Substitutions in a minibinder against a polyketide cyclase/dehydrase

The target is a polyketide cyclase/dehydrase from Actinomycetota.

Target sequence: MMSRSIRAEITIQAEPQRVWDILTRFEEYPAWNPFIIRAQGVPRTGERLTLTMKPGKRPMTFRPTVLEASENQTLEWLGRLGIPGIFDGQHRFELNPLPGGGTHLIQSEIFSGLLVPLMPKLLDNTQESFRRLNEALAHRVEEN

Starting binder sequence: MTVKEILAEAKKLAKGVKNPDDIVIFLSYLDEDKSDDNEEDKKAILEAREDLVELAKKKKKKQ

Predicted complex (target, then binder):
Amino acid sequence: MMSRSIRAEITIQAEPQRVWDILTRFEEYPAWNPFIIRAQGVPRTGERLTLTMKPGKRPMTFRPTVLEASENQTLEWLGRLGIPGIFDGQHRFELNPLPGGGTHLIQSEIFSGLLVPLMPKLLDNTQESFRRLNEALAHRVEEN
Amino acid sequence: MTVKEILAEAKKLAKGVKNPDDIVIFLSYLDEDKSDDNEEDKKAILEAREDLVELAKKKKKKQ
């Protein structure tokens, strides 16, 4: 099975709980998130979300299932394009506390499935979108 | 598998999809300029996109 992973990291000058609160306040995403421009649902394992993402010029809507929502630690979901195995994206946010205060955030995704070789431009745009999301999240969190 | 074979298999799987919105999401992932070095692949992707648009319309009308 073809796969590709992407990863973007940032250090945020706030404790993990503050980062988690903003990351999981889905109704506010349109106000700050340049990549996930709308989000609906509950951040709880097994729940299905509705996410509108804009990695390029066209917004795209996904209905992933939450795989993990460990408070202040991990938010992870699996997006599946129609049926299993055609194109899956396992999207993960990891929050790690830093010894002197602050949070190291890792945003990553594993893309897998039949169609991964046909979508290199989407994957590259998503890599840049992860960086922009991370920066916008840090900015919003650190405003206080 | 070749690009044509991948696309044929993807179209076959899309025919079994219940919700036409899932086909629309799939279309947003298809990258028509996947490779600058193969015009036949670009043409195949464009044709598959057109076929999938029509498939999604047909499924919407039946619901």

All structures and outcomes here are computed predictions, unverified by measurement.

Trial 1. Binder I6, in helix 1, rests against target L114 and L118, while binder L27, in helix 2, has no steady contact. Is it true that I to W at position 6 with L to E at position 27 would leave predicted binding unaffected?

Prediction: No, binding would drop, and the starting design remains the running best. The variant cannot be placed reliably on the target. Tryptophan may be too bulky beside the two leucines, but the new charge could also be responsible.

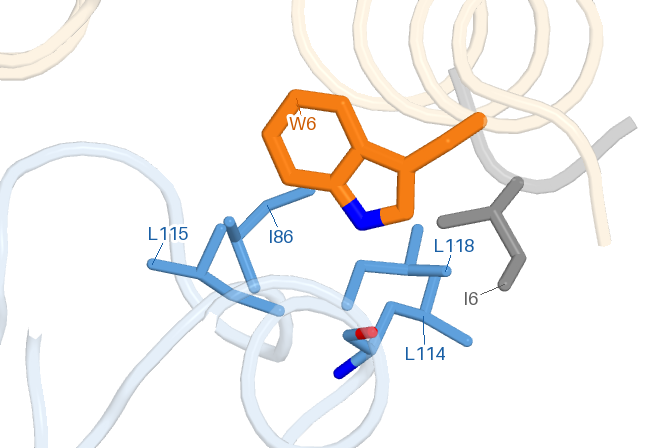
I to W at position 6, with the old side chain gray, the new one orange, and target I86, L114, L115 and L118 blue. Dashes in these pictures mark polar contacts in a single prediction; some don't hold up in repeat predictions, and the text doesn't count them.

Trial 2. In binder helix 2, L27 has no regular partner and K34 touches target L118. Does the variant with L to K at position 27 and K to Y at position 34 enhance predicted binding?

Prediction: No, binding is essentially unaltered, and neither substitution is kept. K27 finds no partner and Y34 meets the same target leucine, so the pair appears to add little.

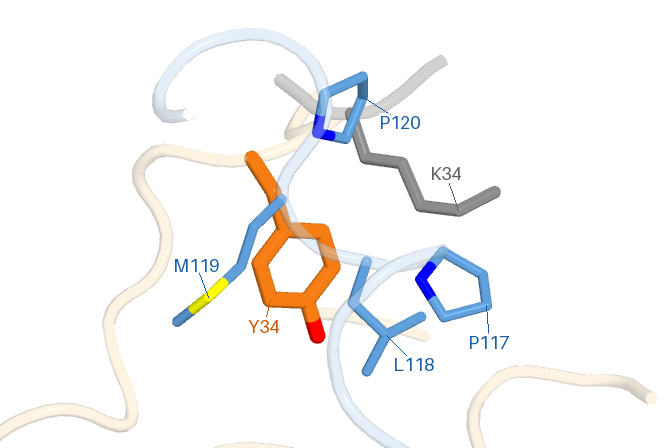
K to Y at position 34, near target P117, L118, M119 and P120.

Trial 3. Binder R49, in helix 3, makes no lasting target contact. Can you determine whether predicted binding rises after R to E at position 49?

Prediction: It stays flat, and R49 is retained. Glutamate makes no contact either, which probably explains why reversing the charge matters so little.

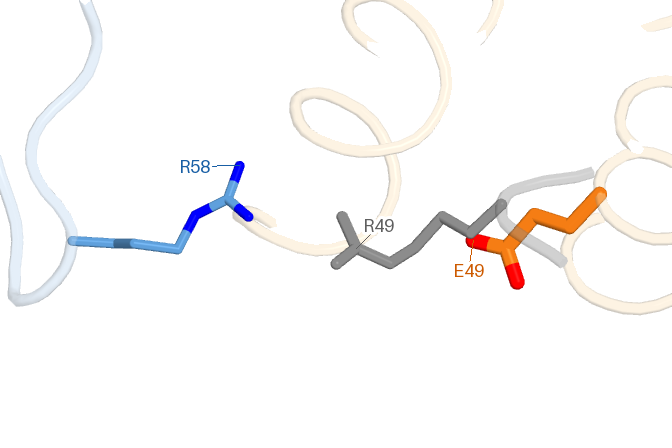
R to E at position 49, with target R58.

Trial 4. Binder V17, in the loop after helix 1, touches target I83, and binder D22, in helix 2, touches target G82. Is it true that V to A at position 17 with D to L at position 22 would leave predicted binding unaffected?

Prediction: No, binding would rise, and this becomes the running best. A17 fits against target G82 and I83, while L22 grazes target M60, T61 and L81. Binder L13, I23 and F26 gain contacts with target L114, I86 and L122 respectively, though binder L7 loses target L118. A smaller loop residue and one less charge may help the binder settle onto this nonpolar surface, but their contributions cannot be separated.

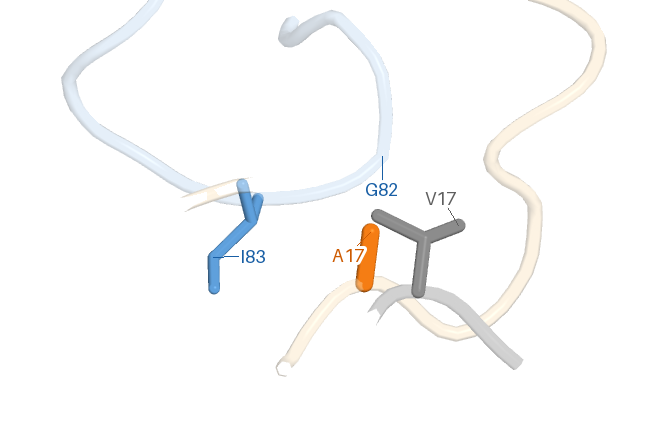
V to A at position 17, beside target G82 and I83.

Trial 5. Binder L27 now just brushes target L115. Does the variant with L to F at position 27 enhance predicted binding?

Prediction: Yes, it enhances binding, and F27 is carried forward. The ring packs against target L115, although binder V3 loses contact with target L118. The larger hydrophobic side chain probably spans a gap that leucine leaves open.

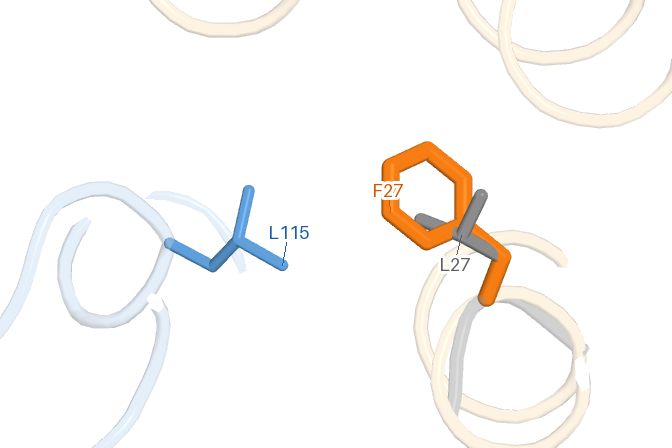
L to F at position 27, beside target L115.

Trial 6. In binder helix 2, L30 lies against target L118 and M119, and E32 lightly touches target K121. Can you determine whether predicted binding rises after L to D at position 30 with E to D at position 32?

Prediction: It falls sharply, and both substitutions are discarded. No dependable bound arrangement emerges. A carboxylate facing two hydrophobic side chains is a plausible cause, though this trial alone cannot clear D32.

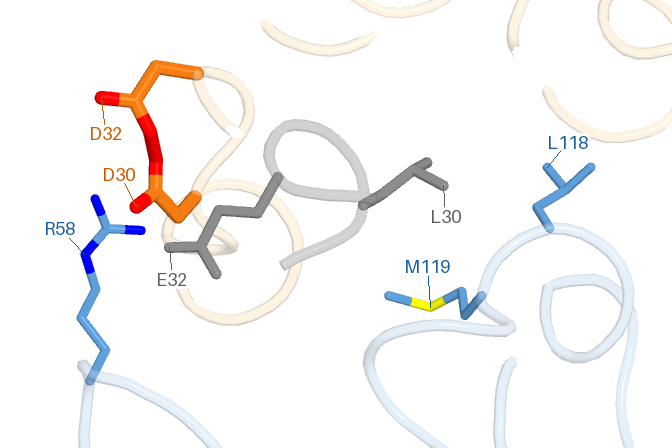
L to D at position 30 and E to D at position 32, overlaid on the earlier design's pose, with target R58, L118 and M119.

Trial 7. The binder's loop residue A17 sits against target I83. Is it true that A to M at position 17 would leave predicted binding unaffected?

Prediction: No, binding would drop steeply, so A17 stays. Methionine only skims target L81, G82 and I86. Binder L13 loses target G85 and L114, and binder Y29 loses target P55. New contacts, including a backbone hydrogen bond between binder D31 and target L118, do not compensate. The longer side chain seems to push the binder out of position.

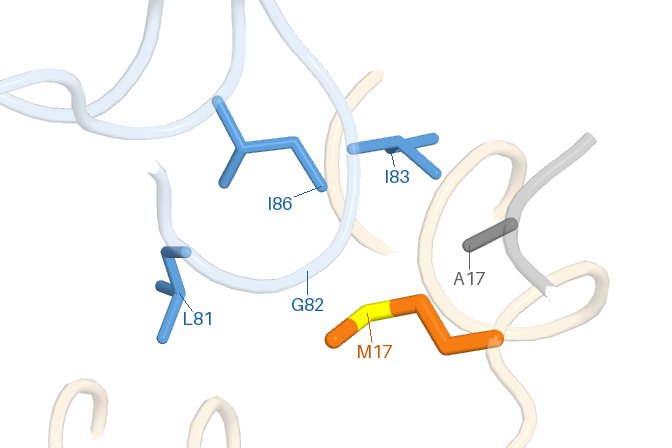
A to M at position 17, near target L81, G82, I83 and I86.

Trial 8. Binder L30 contacts target L118 and M119. Does the variant with only L to D at position 30 enhance predicted binding?

Prediction: No, it greatly reduces binding and is dropped. Again the binder has no reliable placement, so this substitution suffices for a loss like that in trial 6. Aspartate probably pays heavily for shedding water against a hydrophobic patch.

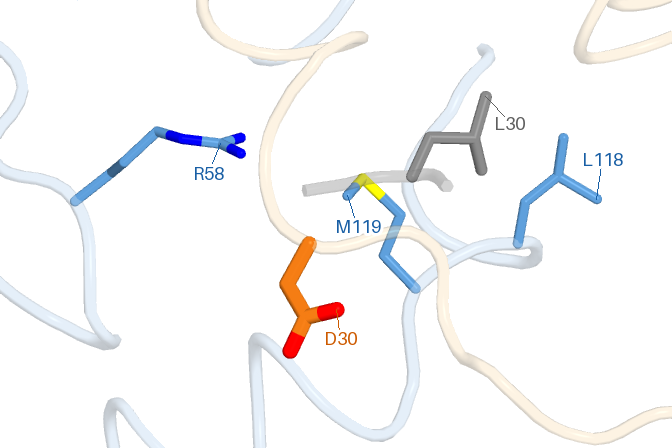
L to D at position 30, overlaid on the earlier design's pose, with target R58, L118 and M119.

Trial 9. Binder A17 touches target I83, and binder F27 touches target L115. Can you determine whether predicted binding rises after A to V at position 17 with F to L at position 27?

Prediction: It falls a long way, and the running best is unchanged. V17 meets target G82 and I83, but L27 has no steady contact. Binder L13 loses target G85 and L114, and binder I23 loses target I86. Given trial 5, removing the ring likely contributes, and valine's extra bulk may add to the cost.

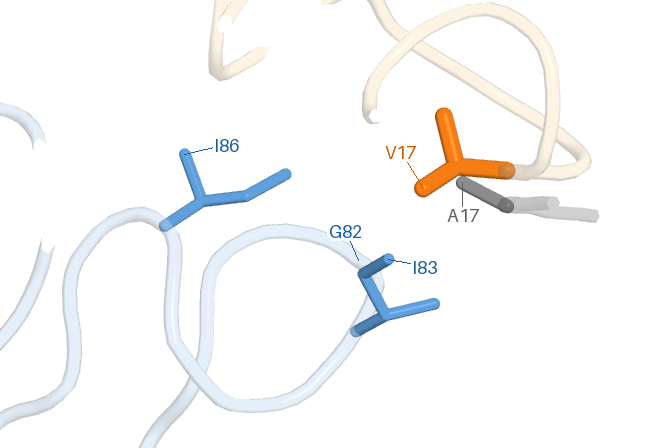
A to V at position 17, near target G82, I83 and I86.

Trial 10. Binder I25, in helix 2, leans on target M60. Is it true that I to E at position 25 would leave predicted binding unaffected?

Prediction: No, binding would rise, and E25 joins the running best. Glutamate keeps the contact with target M60, and binder S28 now reaches target R58. A negative charge may suit the neighborhood of that arginine, although E25 shows no salt bridge to it.

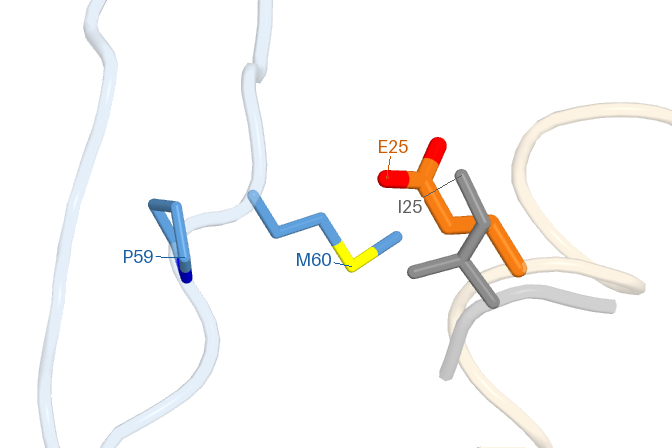
I to E at position 25, beside target P59 and M60.

Trial 11. Binder A14, in helix 1, makes glancing contact with target I86. Does the variant with A to M at position 14 enhance predicted binding?

Prediction: No, it strongly reduces binding, and A14 is retained. Methionine does pack against target I86, but binder L13 loses target G85 and L114, and binder A17 loses target I83. As at position 17, added bulk seems to pry neighboring contacts apart.

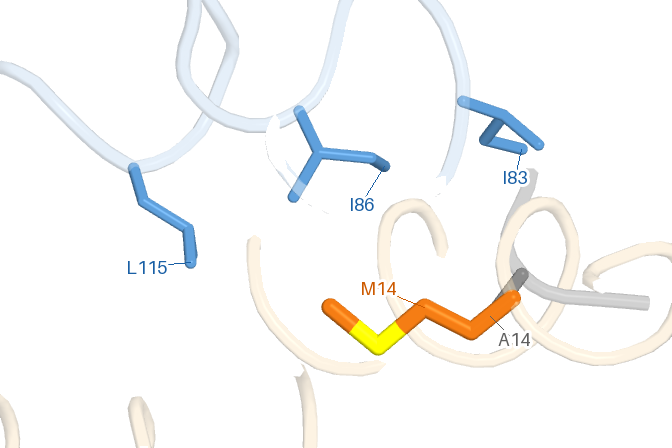
A to M at position 14, near target I83, I86 and L115.

Trial 12. Binder L22 now rests on target M60 and L81. Can you determine whether predicted binding rises after L to E at position 22?

Prediction: It falls, so L22 stays. Binder E22 and Y29 form hydrogen bonds to the backbones of target G82 and P59 respectively. However, binder E25, S28 and Y29 lose their respective contacts with target M60, R58 and P55. The polar bonds apparently cannot replace leucine's hydrophobic fit and the packing around it.

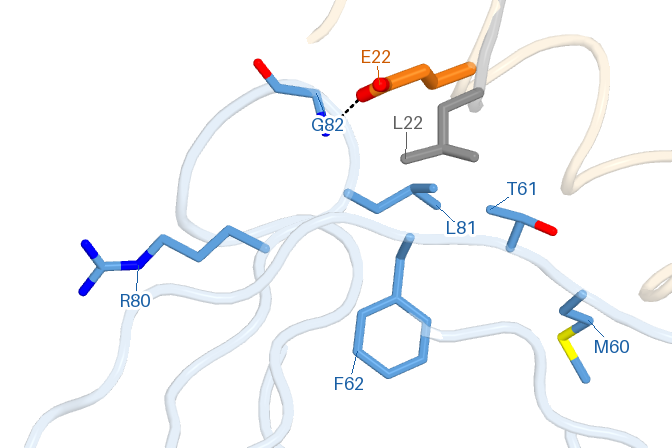
L to E at position 22, with target residues including M60, L81 and G82.

Trial 13. Binder E50, in helix 3, has no consistent partner on the target. Is it true that E to N at position 50 would leave predicted binding unaffected?

Prediction: Yes, essentially unaffected, and the substitution is not kept. Asparagine also stays clear of the target, so the lost charge is probably too remote to matter.

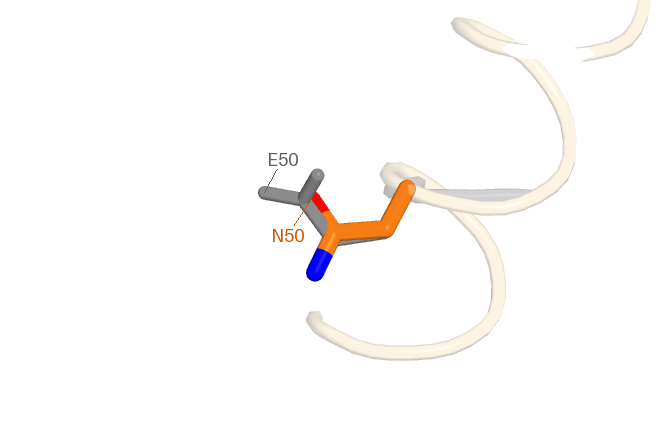
E to N at position 50, with no target residue close enough to draw.

Trial 14. In binder helix 2, S28 touches target R58, while Y29 lies against target P55, R58 and M60 and hydrogen-bonds to the R58 backbone. Does the variant with S to K at position 28 and Y to E at position 29 enhance predicted binding?

Prediction: No, it reduces binding, and both are discarded. K28 still touches target R58, and E29 forms a salt bridge with it. Binder L22 gains target F62, but binder E25 and K34 lose target M60 and L118 respectively. An ion pair may be a poor trade for tyrosine's broad packing, though lysine beside an arginine could also hurt.

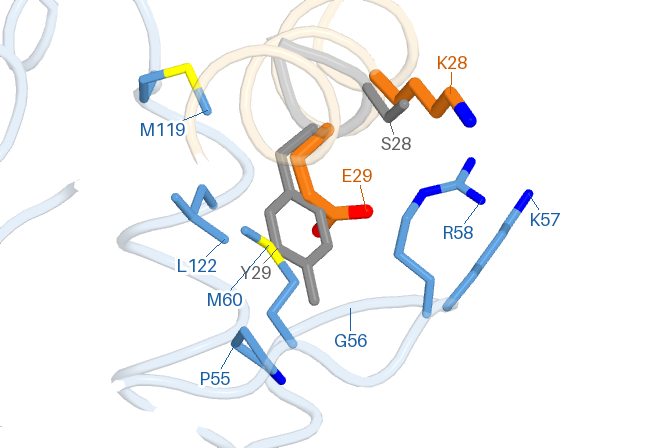
S to K at position 28 and Y to E at position 29, with target residues including P55, R58 and M60.

Trial 15. Binder L13, in helix 1, contacts target G85, I86 and L114, and binder L30 contacts target L118 and M119. Can you determine whether predicted binding rises after L to F at position 13 with L to V at position 30?

Prediction: It falls steeply, and both leucines stay. F13 keeps target I86 and L114 but loses G85, while V30 keeps both partners. Despite some gains elsewhere, binder L22 loses target M60 and L81, and binder I23 also loses L81. Both substitutions preserve hydrophobicity, so shape at one or both sites is the likely problem.

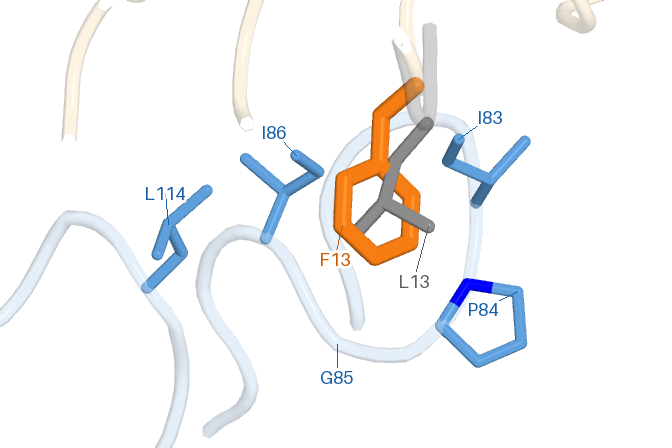
L to F at position 13, with target residues including G85, I86 and L114.

Trial 16. Binder L22 sits on target M60 and L81, and binder K34 on target L118. Is it true that L to Y at position 22 with K to R at position 34 would leave predicted binding unaffected?

Prediction: No, binding would drop greatly, and neither is kept. R34 retains target L118 and adds a hydrogen bond to its backbone, but Y22 only grazes target T61, R63 and L81. Binder E25, S28 and Y29 lose the same contacts as in trial 12. That resemblance points toward position 22 without isolating it.

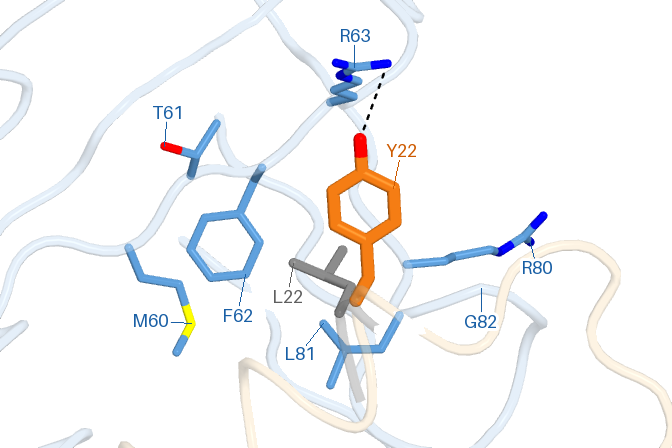
L to Y at position 22, with target residues including M60, T61, R63 and L81.

Trial 17. In binder helix 2, D21 has no stable target contact and K34 touches target L118. Does the variant with D to E at position 21 and K to H at position 34 enhance predicted binding?

Prediction: Yes, it enhances binding and becomes the running best. H34 packs against target L118 and hydrogen-bonds to its backbone, while E21 remains out of contact. The bond may help, although R34 makes one too in a much poorer variant. Glutamate also favors helices more than aspartate does, so either substitution could contribute.

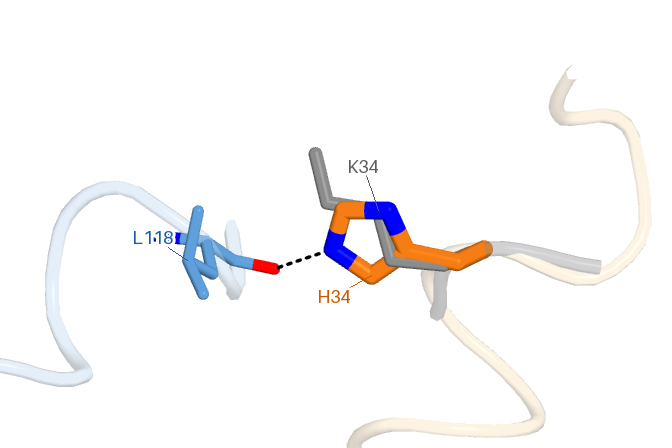
K to H at position 34, beside target L118.

Trial 18. Binder K61, in helix 3, does not engage the target. Can you determine whether predicted binding rises after K to A at position 61?

Prediction: It stays flat, and K61 is retained. Alanine makes no contact either, consistent with this part of helix 3 lying outside the interface.

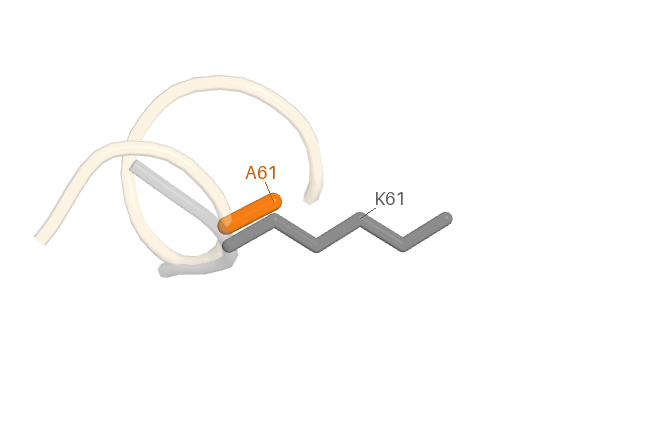
K to A at position 61, with no target residue near enough to show.

Trial 19. Binder L22 contacts target M60 and L81, while binder F27 now only brushes target L115. Is it true that L to F at position 22 with F to V at position 27 would leave predicted binding unaffected?

Prediction: No, binding would drop sharply, and both are discarded. F22 lies against target G82 instead, and V27 has no steady partner. Binder L13, I23 and E25 lose target G85, L81 and M60 respectively. A ring may fit poorly at 22 and valine may be too short at 27, but their shares are unknown.

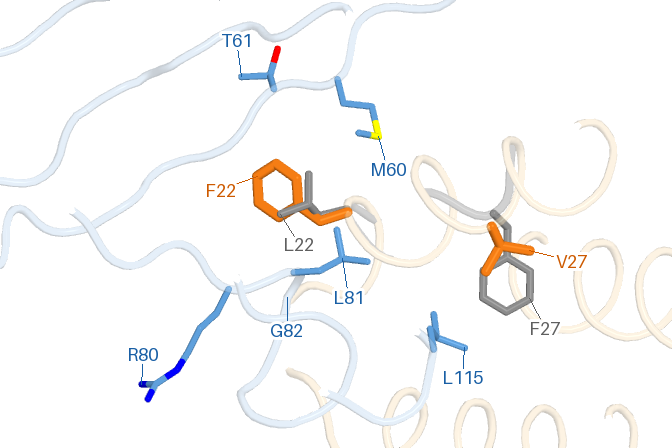
L to F at position 22 and F to V at position 27, with target residues including M60, L81, G82 and L115.

The overall best design comes from trial 17 and carries A17, E21, L22, E25, F27 and H34. It is predicted to bind far better than the start, with a confidently modelled interface.

Final binder sequence: MTVKEILAEAKKLAKGAKNPELIVEFFSYLDEDHSDDNEEDKKAILEAREDLVELAKKKKKKQ

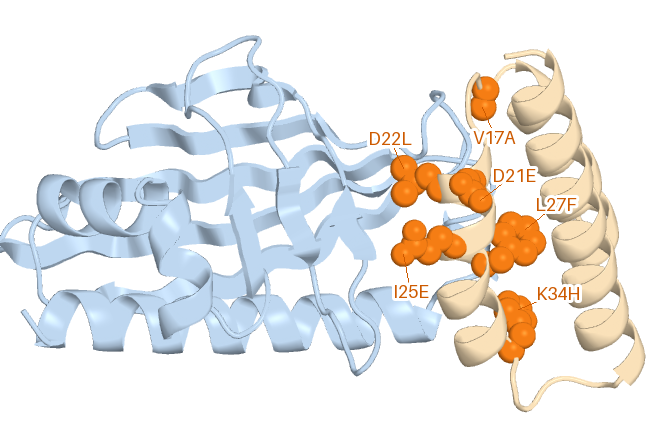
The whole final complex, with the target pale blue, the binder pale orange, and side chains that differ from the start as orange spheres.

The predictions favor a hydrophobic face on binder helix 2: leucine at 22 against target M60 and L81, phenylalanine at 27 near target L115, and leucine at 30 against target L118 and M119. Binder I23 and F26, never varied, complete this face, with F26 reaching target M60, L81, F87, L115, M119 and L122. Binder I6 and L13 add nonpolar packing around target L114, while small alanines at 14 and 17 appear to suit the target loop bearing I83 and I86.

Around this core, the predictions favor glutamate at 25 and side chains that combine packing with hydrogen bonds to the target backbone, as binder Y29 and H34 do, though those two are varied only alongside other substitutions. In the final model, binder D33 also bonds to the backbone of target K121 and L122, and binder E32 and D36 form salt bridges with target R58 and K121 respectively.

The predictions disfavor acidic residues at binder positions 22 and 30 and bulk at 14 and 17. Paired substitutions also caution against rings at 13 and 22, tryptophan at 6, and smaller side chains at 27. The substitutions tried in helix 3 leave predicted binding about the same.